# An antibody against a molybdopterin synthase sulfur carrier subunit

A glycine at the very tip of the chain is the most distinctive residue of this site on the molybdopterin synthase sulfur carrier subunit from Secundilactobacillus. It ends a short tail, beside a hydrophobic patch and a charged helix. Every outcome here is computed from predicted structures, and nothing is measured.

Target sequence: MGGMTMQLKVKLFAMLREQLGETVTLNLGDKATAEAVKPALIERFPAAKPILETARLAINQDFVSDEAMTLAPGDEVALIPPVSGG

Starting antibody Fv: VH: QVQLVQSGAEVKKPGASVKVSCKASGYDFRDSFLNWVRQAPGQGLEWMGWILPDFGVTNYAQKVQGRVTMTADTSTSTAYMDLRSLRSDDTAVYYCARNKYDRSSGYYIGLDVWGQGTTVTVSS VL: DIVMTQTPLSLSVTPGQPASISCKSSQSLVGYNGNDLLYWYLQKPGQPPQLLIYEASNRASGVPDRFSGSGSGTDFTLKISRVEAEDVGIYYCMQLDEDSYTFGQGTKVEIK

This is the structural model for those sequences.
């Protein structure tokens, strides 16, 4: 529990942007992985769970293929909802 | 007035590369997905991929994965599609098209605005 | 992979008569919001495609009311109540999802 934390700015698009704003700042552990991002957002915004579950995480201009990828404070992170909801 | 204006026709030899540009005006270039769709002579439409200009993330069709690079320059509102290792079956009209974001529904409603097309001919 | 099948592939219509084009998908196109992710385009000769119908049944801006879309799930239909000379071209259905977009093979509509 007493580990360091980092702030991660998550850029949001489309319906997520309309509901949650252009960016959301998350406080995560300094060793958090990509898989921690959606659960942290769902905890903070439970009403957006259906959209958040379908959205794709992108880091540094690539969609995430390895959810165990360790996050760094300088990473550019986005959540991109389905283009058409499917 | 929303417009997508593409670069002019290209004639290339097999093995070469082509870079097609698509300049957007009349809307916020950064917020909409920009798609590339091609059409070989006498054939149907084939989606090649999209880019989200504000973030730079791309998604490519499997058939062109590894040969295509899509980029965007938000300072000039211009998207680029670079197709490498050209083959004769890459001869086609290449279109850019935006996937419009509809603020009232919160979803993208389809490829609503298309560029005029860029003819790329690959022949020896 | 979702396969989109259009029938017929070619249609010759007397002016003023109706036309109907079928599009079938290999999988349900019902999206997150409960709407069908099915789109119709018209490509007139020498022009880029233009959007006619989005989400199965909604007319795009500026599209005449003689065009209508219907259907759900895997079976969709585009109808033109009275075909006019300006309606000549190739009609495509399209599905869209995050991984790929797929067009039907097209239906050529001609005036006889």
């Amino acid at each position: 529990m007493g580990g360091m934390t980092m702030q991660l700015k998550v850029k949001l698009f489309a319906m997520l942007r309309e509901q949650l704003g252009e960016t959301v700042t998350l406080n995560l552990g300094d060793k958090a992985t990509a898989e921690a991002v959606k659960p942290a957002l769902i905890e903070r915004f439970p009403a957006a769970k259906p959209i958040l579950e379908t959205a794709r995480l992108a880091i540094n201009q690539d969609f995430v293929s390895d959810e165990a990828m360790t996050l760094a404070p300088g990473d550019e992170v986005a959540l991109i909802p389905p283009v058409s909801g499917g | 007035q929303v417009q997508l204006v593409q670069s002019g026709a290209e004639v290339k030899k097999p093995g070469a590369s082509v870079k097609v540009s698509c300049k957007a005006s009349g809307y916020d270039f950064r917020d909409s997905f920009l798609n590339w769709v091609r059409q070989a002579p006498g054939q149907g439409l084939e989606w090649m991929g999209w880019i989200l200009p504000d973030f730079g993330v791309t998604n490519y069709a499997q058939k062109v994965q590894g040969r295509v690079t899509m980029t965007a320059d938000t300072s000039t509102s211009t998207a680029y599609m670079d197709l490498r290792s050209l083959r004769s079956d890459d001869t086609a009209v290449y279109y850019c098209a935006r996937n419009k974001y509809d603020r009232s529904s919160g979803y993208y409603i389809g490829l609503d605005v298309w560029g005029q097309g860029t003819t790329v001919t690959v022949s020896s | 992979d979702i396969v989109m099948t259009q029938t017929p592939l070619s249609l010759s219509v007397t002016p003023g008569q109706p036309a109907s084009i079928s599009c079938k998908s290999s999988q349900s196109l019902v999206g997150y919001n409960g709407n069908d992710l099915l789109y119709w385009y018209l490509q007139k000769p020498g022009q880029p495609p233009q959007l006619l119908i989005y989400e199965a049944s909604n007319r795009a801006s500026g599209v005449p009311d003689r065009f209508s879309g219907s259907g759900s799930g895997t079976d969709f239909t585009l109808k033109i109540s009275r075909v006019e000379a300006e309606d000549v071209g190739i009609y495509y259905c399209m599905q869209l999802d995050e991984d790929s977009y797929t067009f039907g093979q097209g239906t050529k509509v001609e005036i006889k």

The prefixes H: and L: mark the antibody's heavy and light chains, and residues without a prefix belong to the target. Numbering is sequential along each chain. Each design is built on, and compared with, the best so far, called the parent sequence.

## The heavy-chain loops

What does H:Y107W do in CDR-H3? The calculation favors it, and it enters the parent sequence. The tyrosine lies against G85, while the tryptophan also reaches M15 and G86. Glycine leaves its backbone exposed, so a broader ring probably covers the tail better.

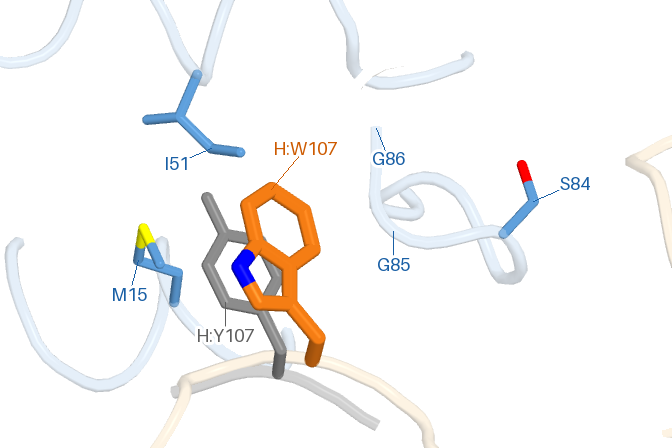
H:Y107W near M15, G85 and G86, with the old side chain gray, the new one orange and target residues blue. These views use one predicted model apiece and draw its polar contacts as dashes; the discussion ignores those that don't recur across predictions.

How does H:L52K fare in CDR-H2? It is strongly disfavored and is dropped. Leucine touches F13 and I80, but lysine keeps only F13, and H:D54 loses its salt bridge to R17. A charge probably sits poorly on this hydrophobic patch.

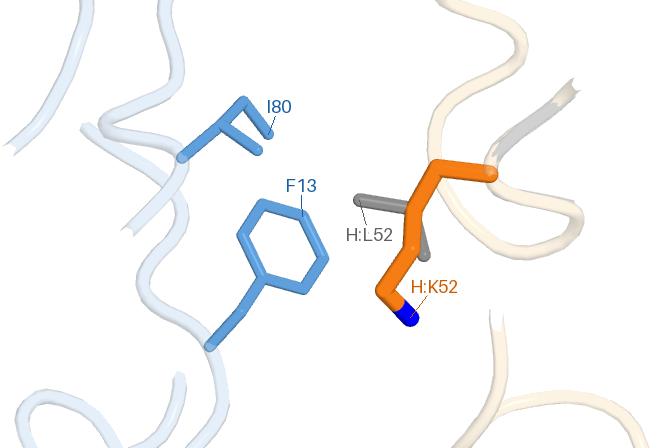
H:L52K beside F13 and I80.

What comes of H:D31Y + H:W107D, in CDR-H1 and CDR-H3? The calculation weighs heavily against the pair, so neither stays. The changes remove the aspartate that pairs with R17 and the ring that covers the tail. The complex cannot be modelled reliably, and either change could be responsible.

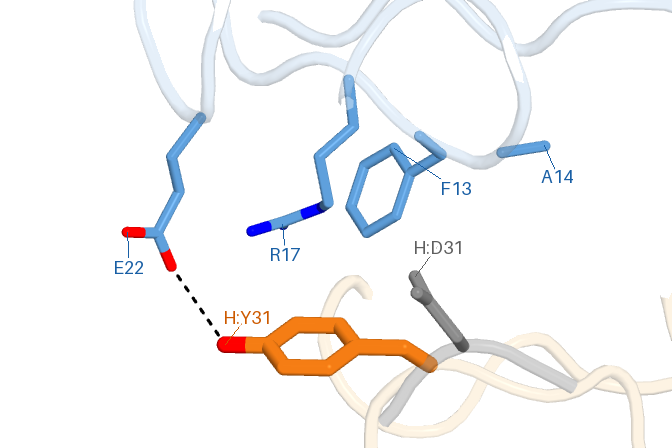
H:D31Y with F13, A14, R17 and E22.

And H:V57T, in CDR-H2? It is disfavored, and valine remains. Threonine meets Q61, F63 and I80 just as valine does, and H:W107 gains contact with P82. Because the two side chains have similar shapes, the likely cost is a hydroxyl in largely nonpolar surroundings.

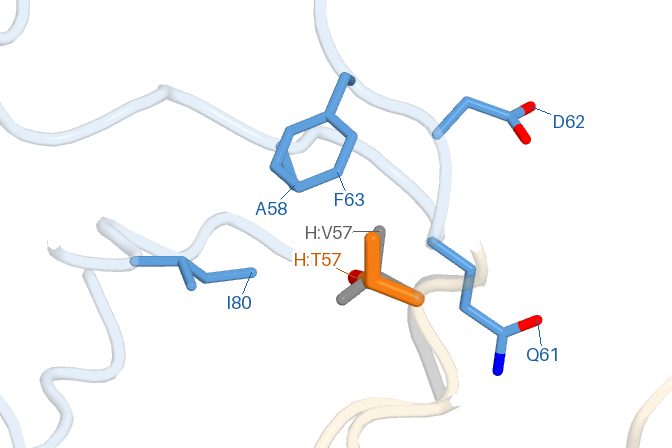
H:V57T among Q61, F63 and I80.

## Around the C-terminal tail

Does L:N33S matter in CDR-L1? The calculation is indifferent, and the parent sequence stands. Asparagine touches G85 and serine touches G86, so one small polar residue seems to serve as well as the other.

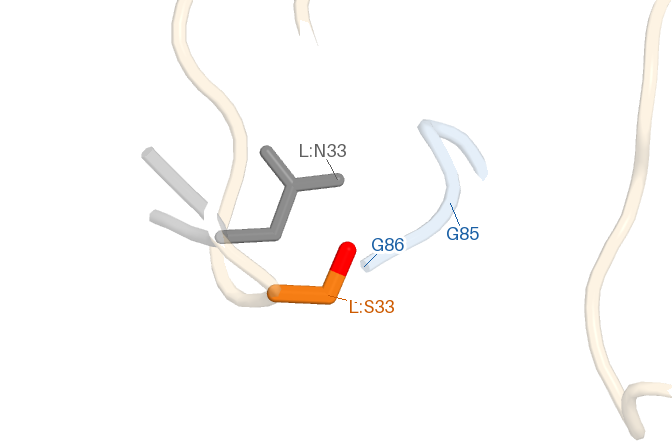
L:N33S next to G85 and G86.

What happens with H:S105N in CDR-H3? This design is strongly disfavored and is set aside. Neither side chain keeps in touch with the target. H:W107 loses G86, while L:E98 gains a backbone hydrogen bond to S84. These shifts hardly explain so large an effect, which may arise from the loop's shape.

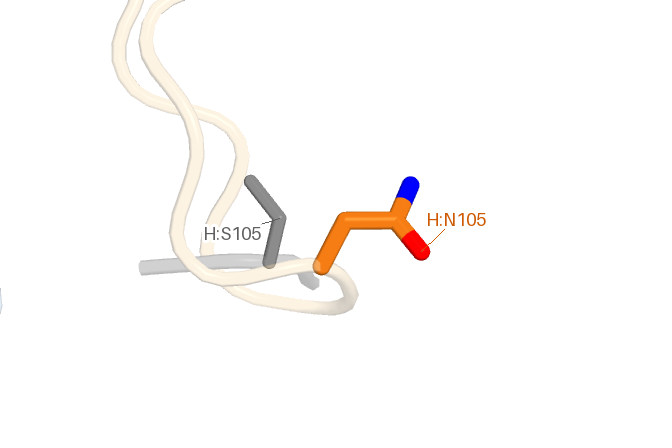
H:S105N, with no target residue close enough to show.

How is L:Y32T, in CDR-L1, received? It is favored and joins the parent sequence. Tyrosine rests against T54 and G86, whereas threonine hydrogen-bonds to the G86 backbone. H:Y108 also gains P81, though H:W107 lets go of M15. The new bond may help hold the flexible tail.

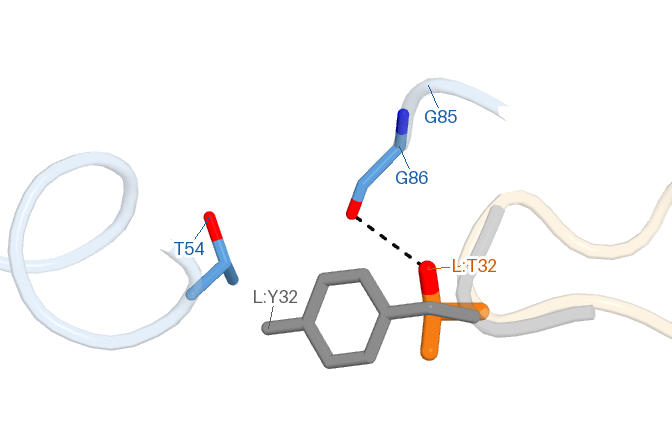
L:Y32T near T54, G85 and G86.

What about H:R103N + L:L37F, in CDR-H3 and CDR-L1? The calculation disfavors the combination, which is discarded. Arginine's salt bridge to E18 gives way to a glancing contact. Phenylalanine adds G85 to leucine's contact with S84, but L:L96 loses V83 and S84, and H:Y108 loses P81. H:D54 also nears the like-charged E22. The ring may crowd the tail, though this design cannot separate the changes.

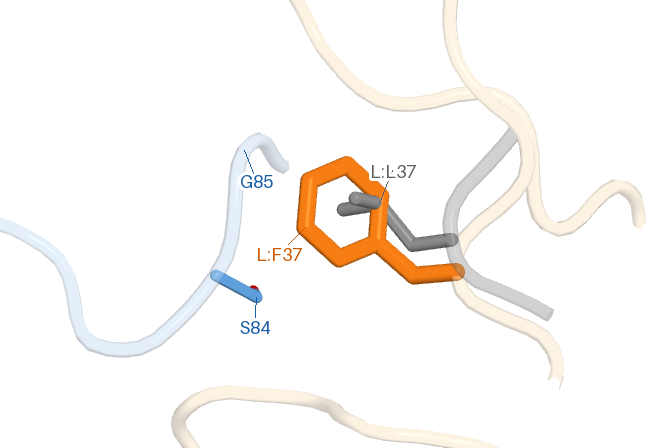
L:L37F against S84 and G85.

## The hydrophobic patch and its borders

What is the effect of H:W50Y in CDR-H2? The calculation shows no real preference, so tryptophan stays. Tyrosine keeps F63 but gives up V83, while H:V57 loses I80 and H:Y108 loses P81. New contacts between L:E98 and R56, including a backbone hydrogen bond, may compensate.

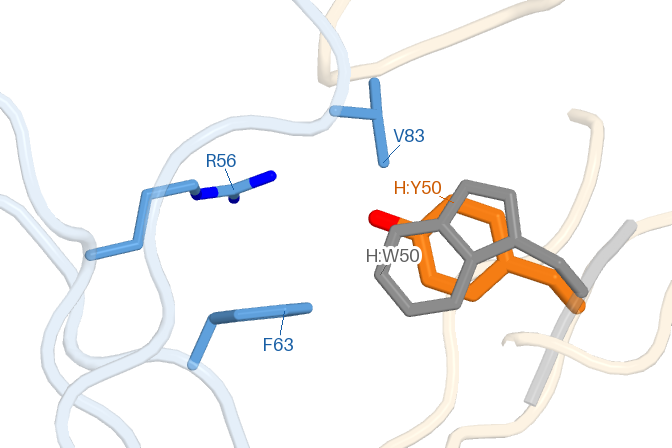
H:W50Y with R56, F63 and V83.

Where does H:V57L + H:Y101K, in CDR-H2 and CDR-H3, lead? The pair is disfavored and is not kept. Leucine retains F63 and I80 but trades Q61 for A58 and D62. Lysine stays against A14 and replaces tyrosine's hydrogen bond to E18 with a salt bridge, and H:W107 regains M15. However, H:F33 and H:L52 both lose I80, and H:F55 loses its backbone hydrogen bond to Q61. Disturbed packing may outweigh the new charge pair, although either change could be the cause.

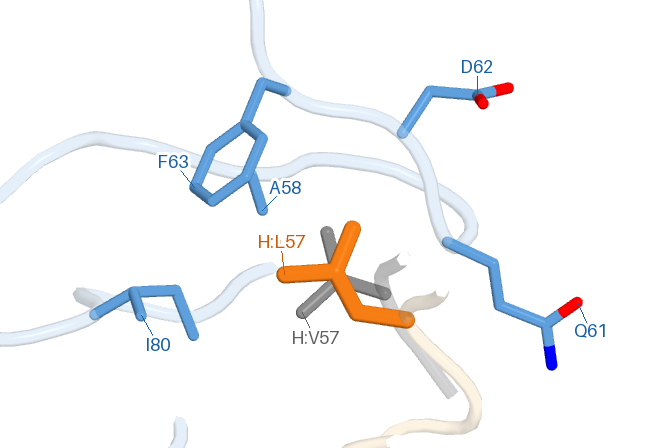
H:V57L among A58, Q61, D62, F63 and I80.

## The rim of the interface

How does L:N33S + L:D99E, in CDR-L1 and CDR-L3, compare? The calculation favors it, and both changes carry forward. Serine only grazes G86, as asparagine does. Aspartate's salt bridge to R56 disappears, and glutamate finds no lasting partner, so the contacts do not explain the gain. L:N33S was neutral alone, which hints at L:D99E, but that was in an earlier parent sequence.

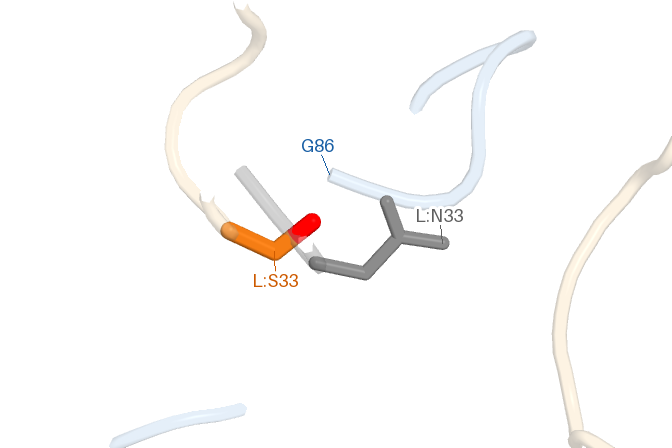
L:N33S near G86.

What follows from H:S32N + L:T32Y + L:L37T, in CDR-H1 and CDR-L1? Together they are favored and give the new parent sequence. H:N32, like the serine before it, has no stable target contact. The restored L:Y32 exchanges threonine's hydrogen bonds to G86 for packing against P82, and L:T37 only brushes S84, where leucine sat more closely. L:S33 gains a backbone-to-backbone hydrogen bond with G85, H:W107 reaches S84, and H:D31 settles against R17. The tail may be better seated, but no single change can take the credit.

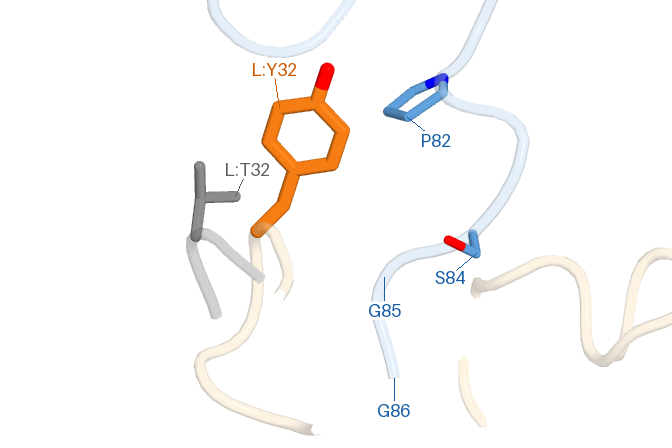
L:T32Y with P82, S84, G85 and G86.

Does L:A60F, in CDR-L2, shift anything? It is neither favored nor disfavored, and alanine is retained. Neither residue engages the target, which probably explains the tie. Elsewhere, L:Y32 gains T54 and L:T37 gains S84, while L:S33 loses its packing with G85.

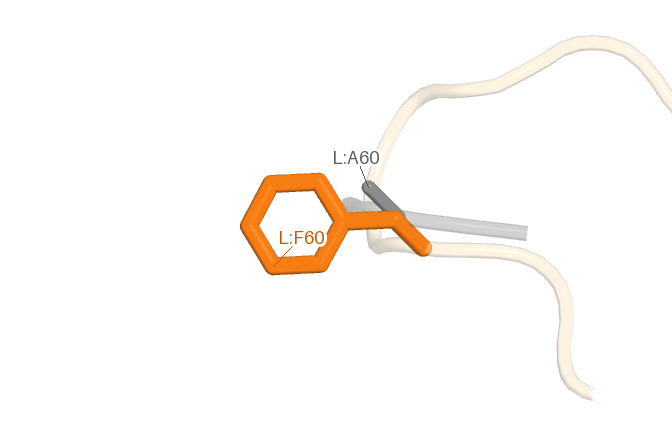
L:A60F, with no target residue close enough to show.

How does H:W50Y + H:N99H + H:R103D, across CDR-H2 and CDR-H3, turn out? The calculation disfavors this design, and the parent sequence holds. Tyrosine again keeps F63 and loses V83. Histidine leans on V83 without asparagine's hydrogen bond to its backbone, and aspartate turns the salt bridge with E18 into a meeting of like charges. Hydrogen bonds from H:D31 to A14 and from H:D54 to K11 also vanish. Since H:W50Y was neutral earlier, the other changes are the likelier causes.

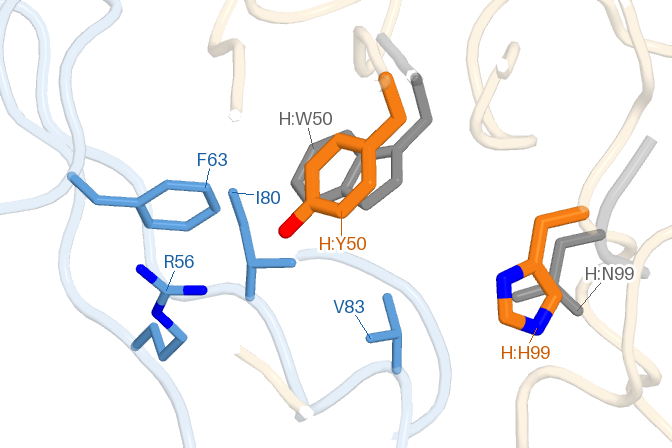
H:W50Y and H:N99H with R56, F63, I80 and V83.

What does H:R103N do alone in CDR-H3? The calculation rates it about level with the parent sequence, which is kept. Asparagine scarcely reaches E18, and L:S33 loses its packing with G85. Arginine's salt bridge therefore seems dispensable here. That casts suspicion on L:L37F in the earlier pair, although the background differs.

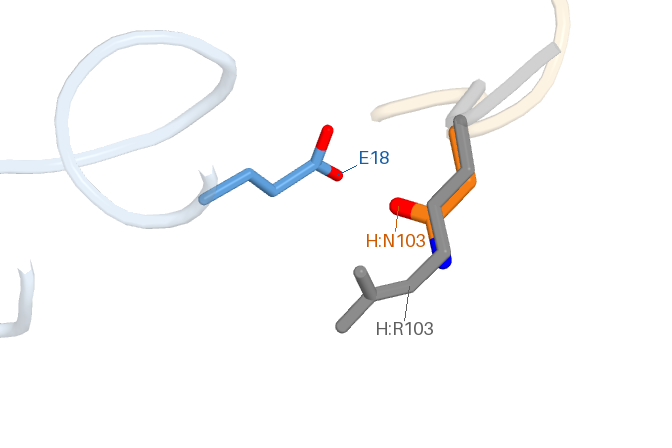
H:R103N beside E18.

## What the target wants

The best design is the one produced by H:S32N + L:T32Y + L:L37T. It differs from the start by H:S32N + H:Y107W + L:N33S + L:L37T + L:D99E, and the calculation favors it over the start by a wide margin, with a confidently predicted interface.

Its sequence: VH: QVQLVQSGAEVKKPGASVKVSCKASGYDFRDNFLNWVRQAPGQGLEWMGWILPDFGVTNYAQKVQGRVTMTADTSTSTAYMDLRSLRSDDTAVYYCARNKYDRSSGWYIGLDVWGQGTTVTVSS VL: DIVMTQTPLSLSVTPGQPASISCKSSQSLVGYSGNDTLYWYLQKPGQPPQLLIYEASNRASGVPDRFSGSGSGTDFTLKISRVEAEDVGIYYCMQLDEESYTFGQGTKVEIK

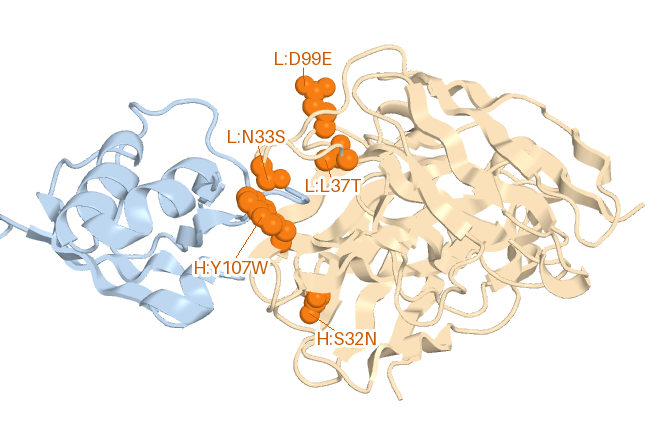
The whole final complex, with the target pale blue, the binder pale orange and side chains that differ from the start as orange spheres.

The predictions favor nonpolar cover for F13, F63, I80 and V83. H:L52 and H:V57 supply aliphatic side chains, among the rings of H:F33, H:W50, H:F55 and H:Y108. Tyrosine is tolerated at H:50.

Along the tail, they favor a broad ring at H:107, with polar partners for the exposed backbone, such as H:N99, L:S33 and L:E98. Threonine and tyrosine each appear in favored designs at L:32, so the choice there seems to depend on its neighbors.

At the rim, H:D54 pairs with K11, L:E98 with R56 and H:R30 with E22, while H:D31 meets R17 and H:Y101 hydrogen-bonds to E18. Not every salt bridge appears necessary, as H:R103 and L:D99 show.

The predictions argue against lysine at H:52, threonine at H:57 and asparagine at H:105. Bulk at L:37, an acid facing E18, and replacing H:D31 or H:W107 also warrant caution, though that evidence comes only from combined changes.